The target is the HTH LytTR-type domain-containing protein from Cytophagales; the sequence shown may be one domain of it.

Target: MTTTLPLPHLHFKHHLPFPVQDVMRLDGKGNYTVLTLSDGTQFLSSRSLGIYETIFPESFFRVHKGCIINLEFLQDLDAERHLAILNDGAEVSVSRRRWPELKVRFTD

Starting design, a nanobody numbered sequentially along the chain: EVQLVESGGGVVQPGGSLRLSCAASGSISSDYIMAWYRQAPGKQRELVALINSDGGTGSADSVKGRFTISRVNAKDTVYLQMNSLRPEDTALYYCYMQQGRGSGFAQYWGQGTLVTVSS

All structures and binding outcomes described here are computed predictions; none has been measured in the lab.

## Round 1: Q107S

Q107S swaps a long polar side chain for a short one near the end of CDR3, and the design ranks lower. In the baseline, the Q107 side chain hydrogen-bonds to the backbone of the target's Q42. S107 has no lasting contact with the target. Serine is polar too, but it is probably too short to replace the glutamine here. The baseline keeps Q107.

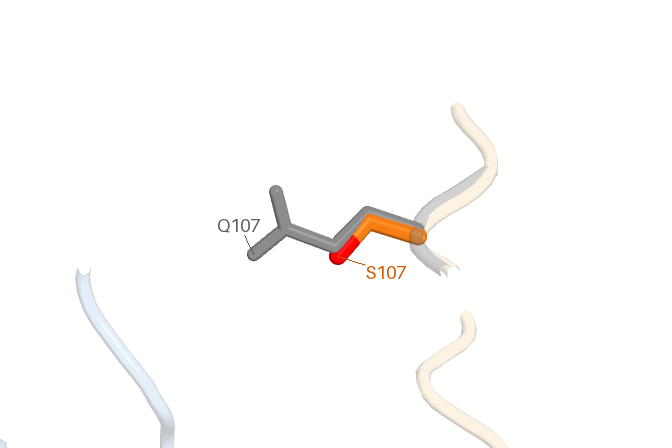
Close-up of Q107S, with the old side chain in gray and the new one in orange; no target residue (blue elsewhere) is close enough to be drawn. Only one of the repeated predictions is pictured each time, with dashes for its possible hydrogen bonds; the description keeps to bonds found in a majority of the models.

## Round 2: G104I

This mutation puts a bulky aliphatic side chain on a CDR3 glycine, and predicted affinity decreases. Glycine 104 only grazes the target's P17, and I104 does no more than that. Meanwhile the modelled binder settles differently on the target, and the backbone hydrogen bond from T57 in CDR2 to the target's N31 disappears. The added bulk seems to cost an existing contact without earning a new one. G104 stays.

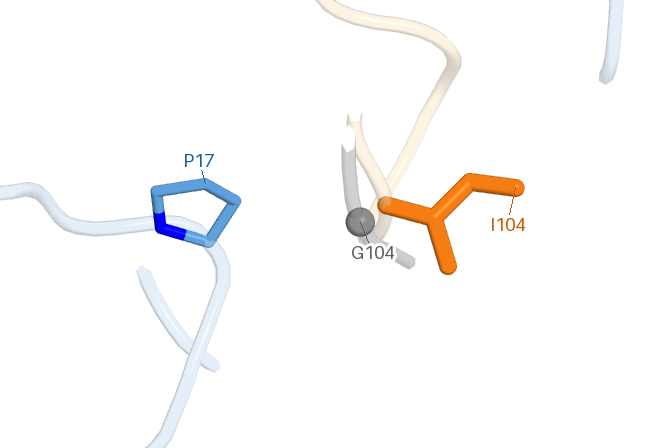
Close-up of G104I beside the target's P17.

## Round 3: T57P + G58A

Two neighbouring CDR2 positions change together, and the pair is predicted to be beneficial. T57 gives up its backbone hydrogen bond to the target's N31, as it must, because proline has no backbone N-H to offer; P57 just brushes the target's Y32. A58, with one methyl group more than glycine, now packs against that same tyrosine.

The binder also shifts. I33 gains packing on Y32, Y37 hydrogen-bonds to the target's Q42, and the N52 backbone hydrogen-bonds to Y32. In exchange, L47 loses its packing on Y32 and L44, and F105 loses L37. A closer fit around Y32 may explain the gain, but the two mutations were not tested apart. Both enter the baseline.

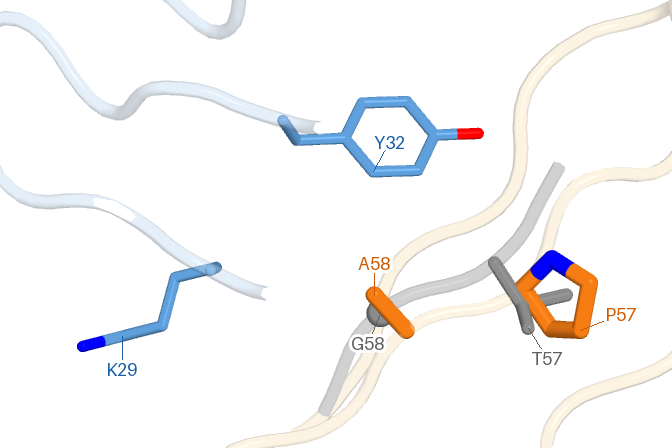
Close-up of T57P and G58A near the target's K29 and Y32.

## Round 4: G104F

Position 104 in CDR3 is tried again, now with an aromatic ring, and the design ranks higher. The new F104 lies lightly against the target's L7 and P8, where G104 had grazed P17. Nearby, F105 no longer packs on the target's F18. A large nonpolar side chain suits this greasy stretch, although such light contacts only partly account for the improvement. F104 joins the baseline.

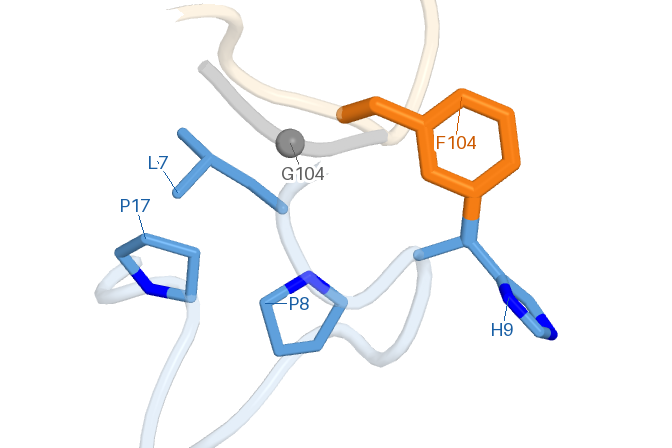
Close-up of G104F with the target's L7, P8, H9 and P17.

## Round 5: F104S

Replacing the new phenylalanine with a small polar serine leaves the ranking about where it was. S104 loses the light touch on L7 and P8 and brushes P17 instead. The binder shifts a little, and F105 regains its packing on the target's F18. That regained contact may offset the lost ring, which suggests that the aromatic group at 104 is helpful but not essential. The baseline keeps F104.

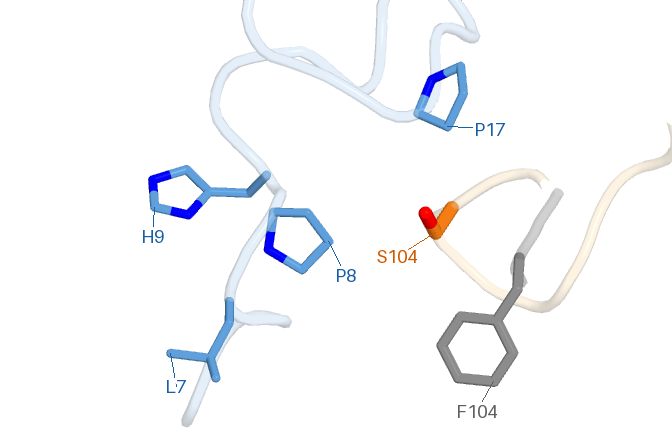
Close-up of F104S with the target's L7, P8, H9 and P17.

## Round 6: I51T + G55N

Both mutations are in CDR2, and together they are predicted to be roughly neutral. T51 touches the target's Y32 as lightly as I51 did. At 55, glycine has no lasting contact, whereas N55 packs on Y32. The extra packing does not translate into a better rank, and the contacts do not show why. The baseline is unchanged.

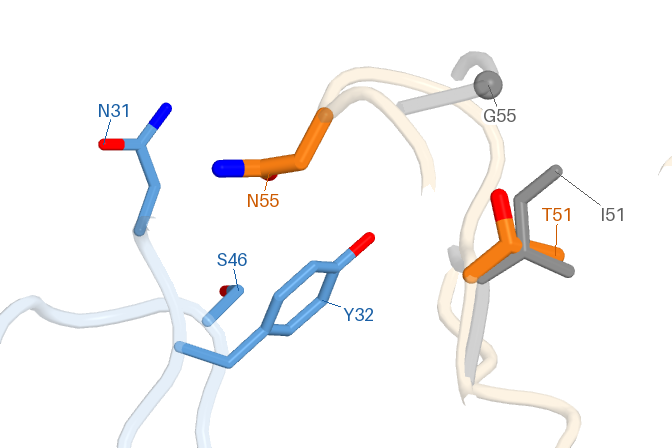
Close-up of I51T and G55N with the target's N31, Y32 and S46.

## Round 7: A106D

A106D introduces a negative charge late in CDR3, and the modelled interaction gets weaker. A106 sits lightly against two target leucines, L5 and L7. D106 keeps no lasting contact with either, and the binder's placement changes. A charged side chain is a poor match for leucines, which likely explains the loss. A106 remains in the baseline.

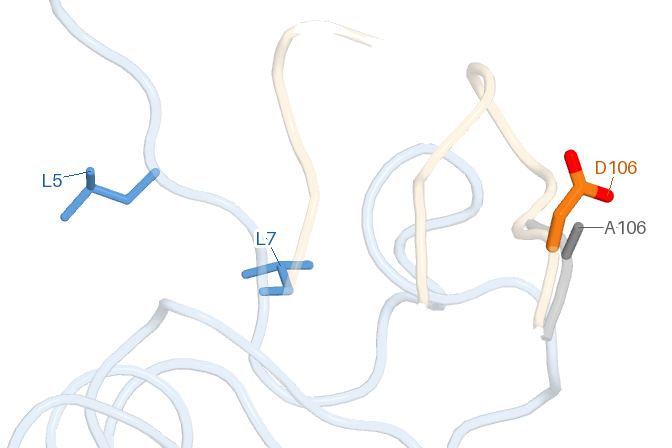
Close-up of A106D with the target's L5 and L7.

## Round 8: S59K

This mutation places a lysine just after CDR2's A58, and the design falls far down the ranking. S59 lightly touches the target's K29; K59 makes no lasting contact at all. F104 does pick up packing on the target's T4, but that does not rescue the design. Two positive charges brought close together should repel, so K29 is a plausible cause. S59 stays.

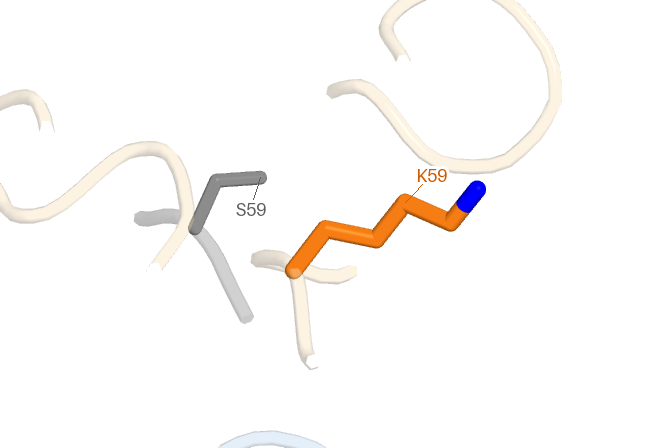
Close-up of S59K, where no target residue is close enough to be drawn.

## Round 9: S103A

Here a CDR3 serine loses its hydroxyl, with essentially no change in predicted affinity. S103 sits loosely by the target's P8 and H9. In the variant, the backbone of A103 hydrogen-bonds with the backbone of L7. The serine hydroxyl therefore seems to matter little, and the new backbone contact brings no visible benefit. The baseline keeps S103.

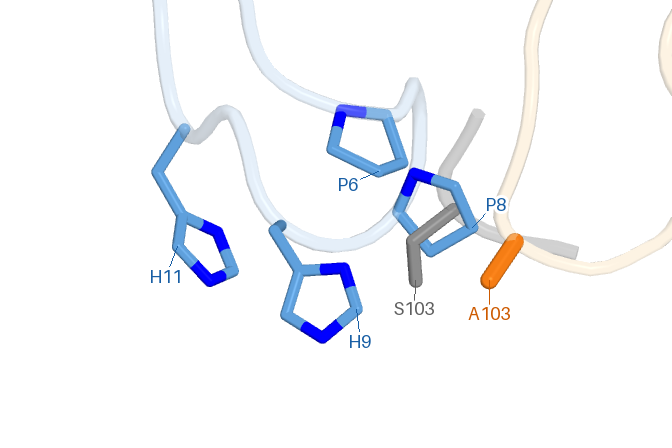
Close-up of S103A with the target's P6, P8, H9 and H11.

## Round 10: P57Y + Y108F

One mutation is in CDR2 and the other at the end of CDR3, and the combination is predicted to be strongly deleterious. Y57 touches the target's Y32 no more firmly than P57 did. Y108 packs on the target's T4, while F108, which lacks the hydroxyl, packs on T3.

Elsewhere, I33 loses its packing on S45 and the N52 backbone loses its hydrogen bond to Y32, though F105 gains F18. The damage near Y32 may be part of the problem, but the round cannot say which mutation causes it. Neither is kept.

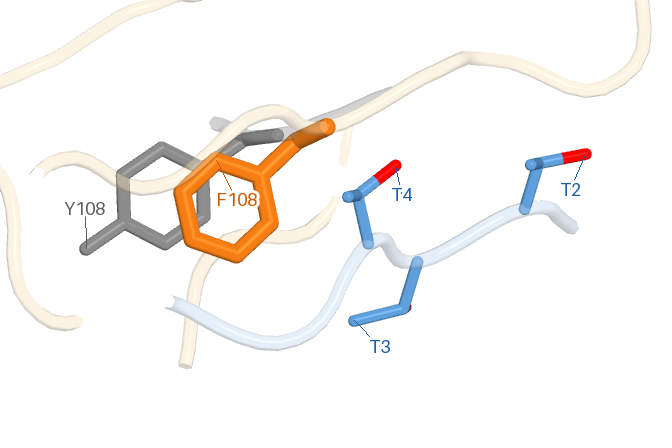
Close-up of Y108F with the target's T2, T3 and T4.

## Round 11: P57T + F104R

Threonine returns to 57 while arginine replaces the phenylalanine at 104, and predicted affinity drops sharply. T57 still only brushes Y32, and R104 moves from L7 and P8 to a light touch on P17. The binder resettles: I33 loses Y32 and S45, and N52 again loses its backbone hydrogen bond to Y32. L47 gains L44 and F105 gains F18, without making up the difference. A charged arginine is less at home than phenylalanine beside nonpolar residues, but the two effects cannot be separated. The baseline stands.

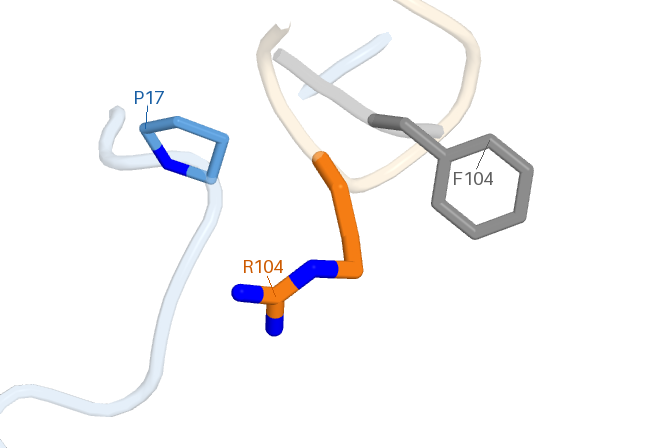
Close-up of F104R beside the target's P17.

## Round 12: F105G

F105G removes an entire aromatic side chain from CDR3, and the design ranks far lower. In the baseline, F105 packs on the target's L7, P17 and F43, and its backbone hydrogen-bonds with that of L7. With G105, the model no longer places the binder reliably on the target. As this is a single mutation, the loss can be assigned to it: the ring appears to be a main nonpolar anchor. F105 stays.

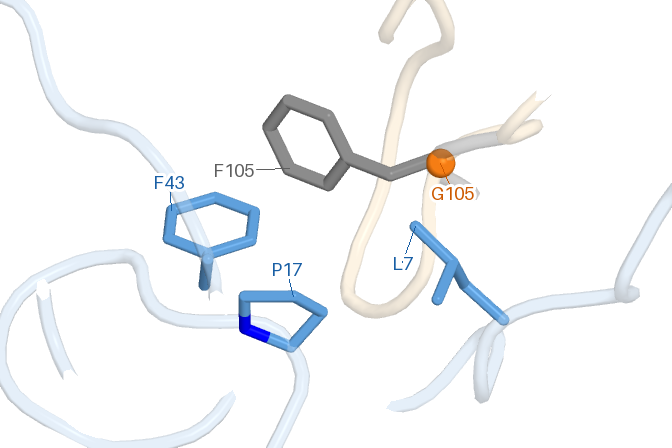
Close-up of F105G, laid onto the earlier design, with the target's L7, P17 and F43.

## Round 13: N52I + A58V + S103I

Three positions become larger or more nonpolar, and the result is much worse. N52 hydrogen-bonds to the target's Y32 through its backbone and also packs on it; I52 retains only the packing. V58 still packs on Y32 but loses A58's contact with K29, and I103 moves from P8 and H9 to P17.

Around them, I33 loses Y32 and L50 loses L44, while L47 gains L44 and F105 gains F18. Losing the hydrogen bonding at 52 is a likely contributor, though no mutation is tested alone. The baseline is unchanged.

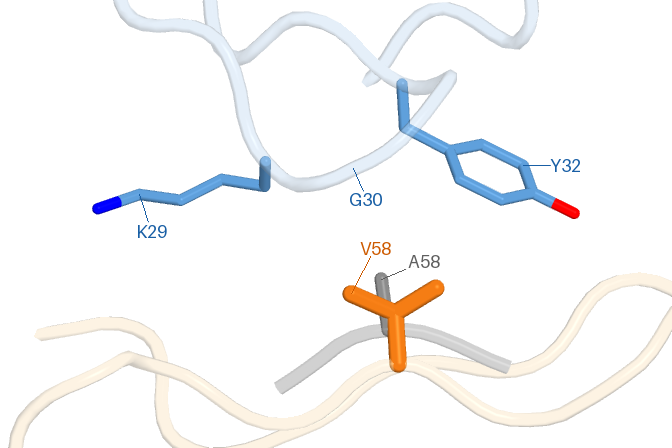
Close-up of A58V with the target's K29, G30 and Y32.

## Round 14: L50N + Q98Y + A106M

This combination across CDR2 and CDR3 also ranks far lower, and the modelled binder has no dependable position on the target. Before the change, L50 packs on Y32 and L44, Q98 packs on F43 and L44 while its side chain hydrogen-bonds to the backbone of L44, and A106 lies lightly against L5 and L7. Putting polar asparagine where leucine meets nonpolar surface is a plausible weakness, but the blame cannot be divided among the three. All are dropped.

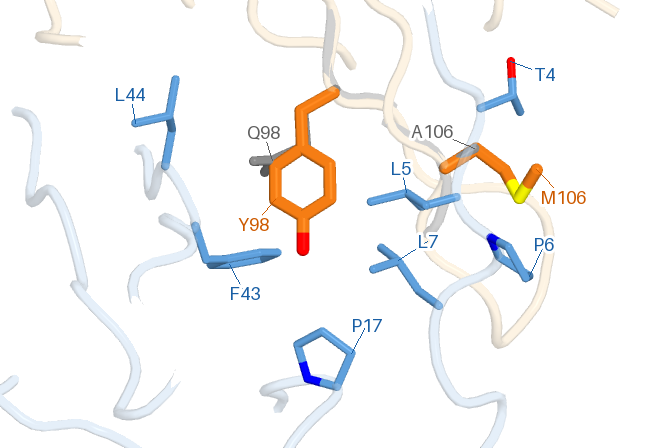
Close-up of Q98Y and A106M, laid onto the earlier design, with the target's T4, L5, P6, L7, P17, F43 and L44.

## Round 15: I51T + G55N + G100R

The CDR2 pair from round 6 returns with an arginine added in CDR3, and this time the design ranks higher. T51 still only grazes Y32. The N55 side chain hydrogen-bonds to the backbones of the target's N31 and S46, and it packs on Y32 and S46.

R100, like G100 before it, has no lasting contact. Since the pair alone was about neutral, the comparison points to G100R as the source of the gain, yet the contacts do not show how it would help. All three mutations enter the baseline.

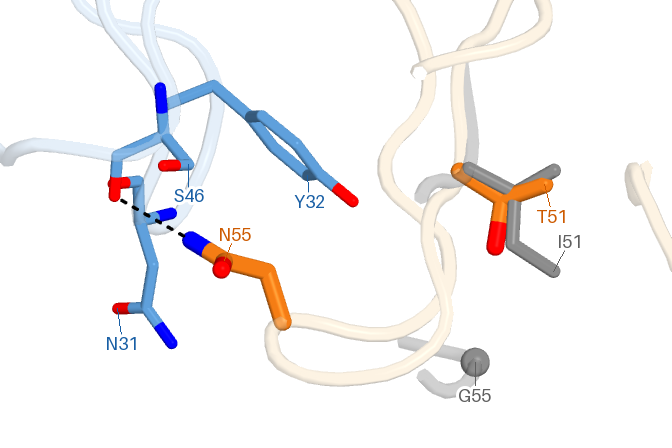
Close-up of I51T and G55N with the target's N31, Y32 and S46.

## Round 16: I33V + P57T

I33V trims a CDR1 side chain slightly, P57T restores threonine in CDR2, and together they are predicted to be strongly deleterious. I33 packs on the target's Y32 and L44, while P57 now has no lasting contact. The variant is not placed reliably on the target. Valine is smaller than isoleucine and may fill the space by Y32 and L44 less well, but P57T could equally be involved. The baseline keeps I33 and P57.

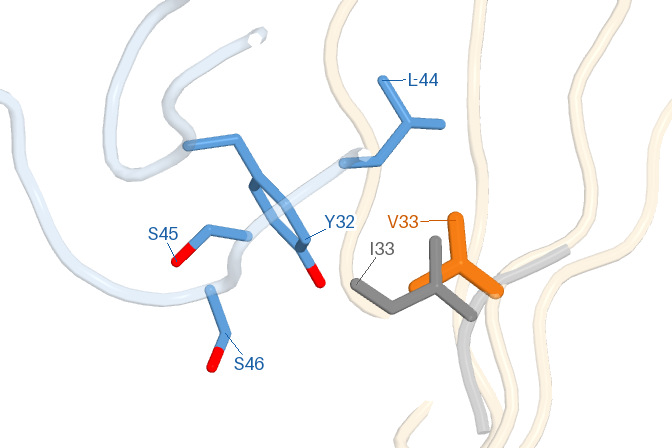
Close-up of I33V with the target's Y32, L44, S45 and S46.

## Round 17: L50D + F105P

Two nonpolar contact residues are replaced at once, and predicted affinity collapses. L50 packs on Y32 and L44, and F105 packs on P17 and F43; with D50 and P105 the model finds no trustworthy placement. A negative charge suits L50's nonpolar surroundings poorly, and proline lacks the aromatic ring of F105. The outcome agrees with F105G, but L50D's share remains unknown. Both are rejected.

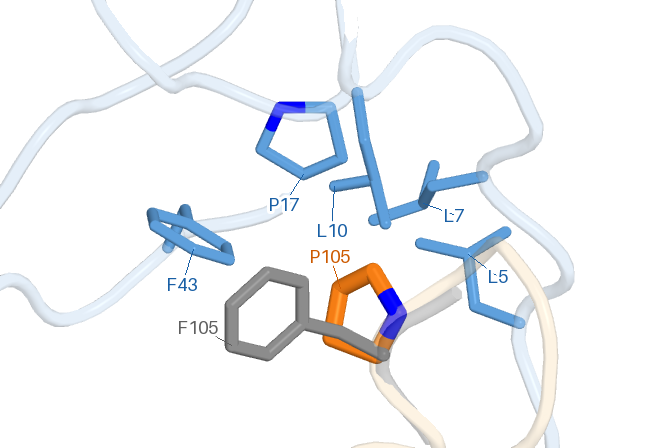
Close-up of F105P, laid onto the earlier design, with the target's L5, L7, L10, P17 and F43.

## Round 18: N55Y

N55Y enlarges the CDR2 side chain that came in with round 15, and the design ranks lower. Y55 packs on the target's N31, Y32 and S46, but the side-chain hydrogen bonds to the backbones of N31 and S46 are gone. L50 also loses its packing on L44, while F105 gains L7. More ring surface apparently does not repay the lost polar contacts. N55 stays.

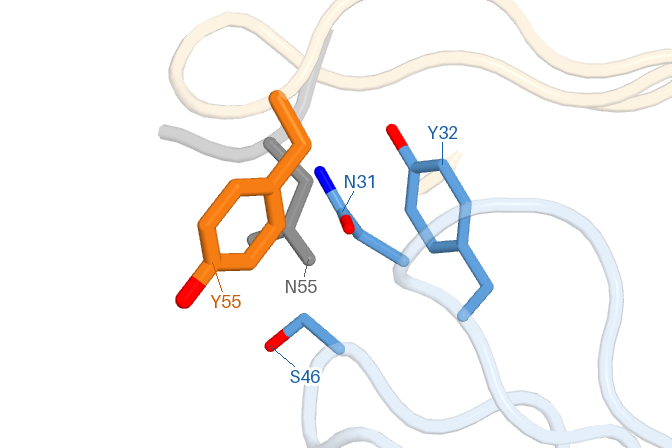
Close-up of N55Y with the target's N31, Y32 and S46.

## Round 19: A35M + G102F + F104R

Two larger side chains and an arginine arrive together, and the modelled interaction becomes far weaker. A35 lightly touches the target's L44, G102 has no lasting contact, and F104 lightly touches L7. The variant loses any reliable placement on the target. Added bulk at 35 and 102, or charge at 104, could each be responsible, and the round does not separate them. The baseline is retained.

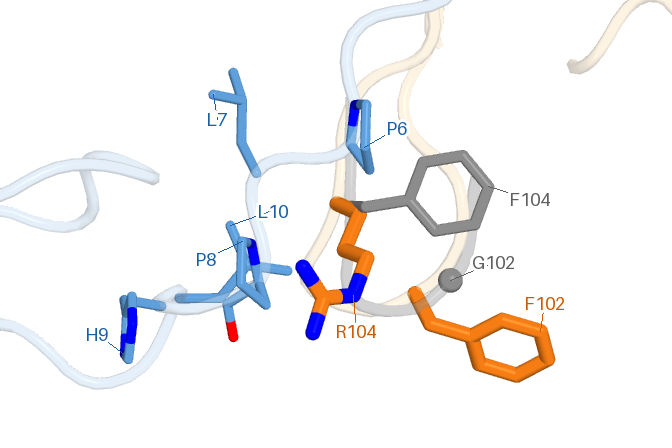
Close-up of G102F and F104R, laid onto the earlier design, with the target's P6, L7, P8, H9 and L10.

## Final design

The best design is the baseline from round 15, carrying I51T, G55N, T57P, G58A, G100R and G104F. It is predicted to rank far above the starting design.

Final design: EVQLVESGGGVVQPGGSLRLSCAASGSISSDYIMAWYRQAPGKQRELVALTNSDNGPASADSVKGRFTISRVNAKDTVYLQMNSLRPEDTALYYCYMQQRRGSFFAQYWGQGTLVTVSS

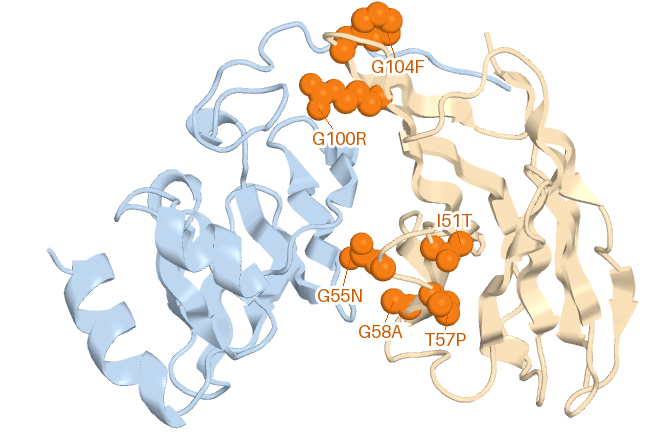
The whole final complex, with the target in pale blue, the binder in pale orange and the side chains that differ from the start as orange spheres.

## What this target wants from a binder

The predictions favor a nonpolar core with well-placed polar contacts around it. F105 is the clearest anchor, packing on the target's P17 and F43. Glycine alone fails badly there, and proline fails in combination, so an aromatic side chain is the safe choice.

I33 and L50 pack on Y32 and L44. Keeping them aliphatic looks sensible, though their replacements were only tried alongside other mutations. A58 adds packing on Y32, and a small side chain is enough.

At the polar positions, length and hydrogen bonding matter. Q107 should stay long enough to reach the backbone of Q42, as serine does not manage it. N55 reaches the backbones of N31 and S46, and tyrosine is a poorer choice. N52 and Q98 also make hydrogen bonds, to Y32 and the backbone of L44, and are best kept, although their own contributions are not isolated.

Avoid a positive charge at 59, near the target's K29, and a negative charge at 106, near L5 and L7. Position 104 accepts phenylalanine or serine about equally, while isoleucine ranked lower in the starting design and arginine appears only in failed combinations. P57 is best left alone, since tyrosine and threonine there also appear only in failed combinations. R100 seems favorable, but for reasons the contacts do not reveal.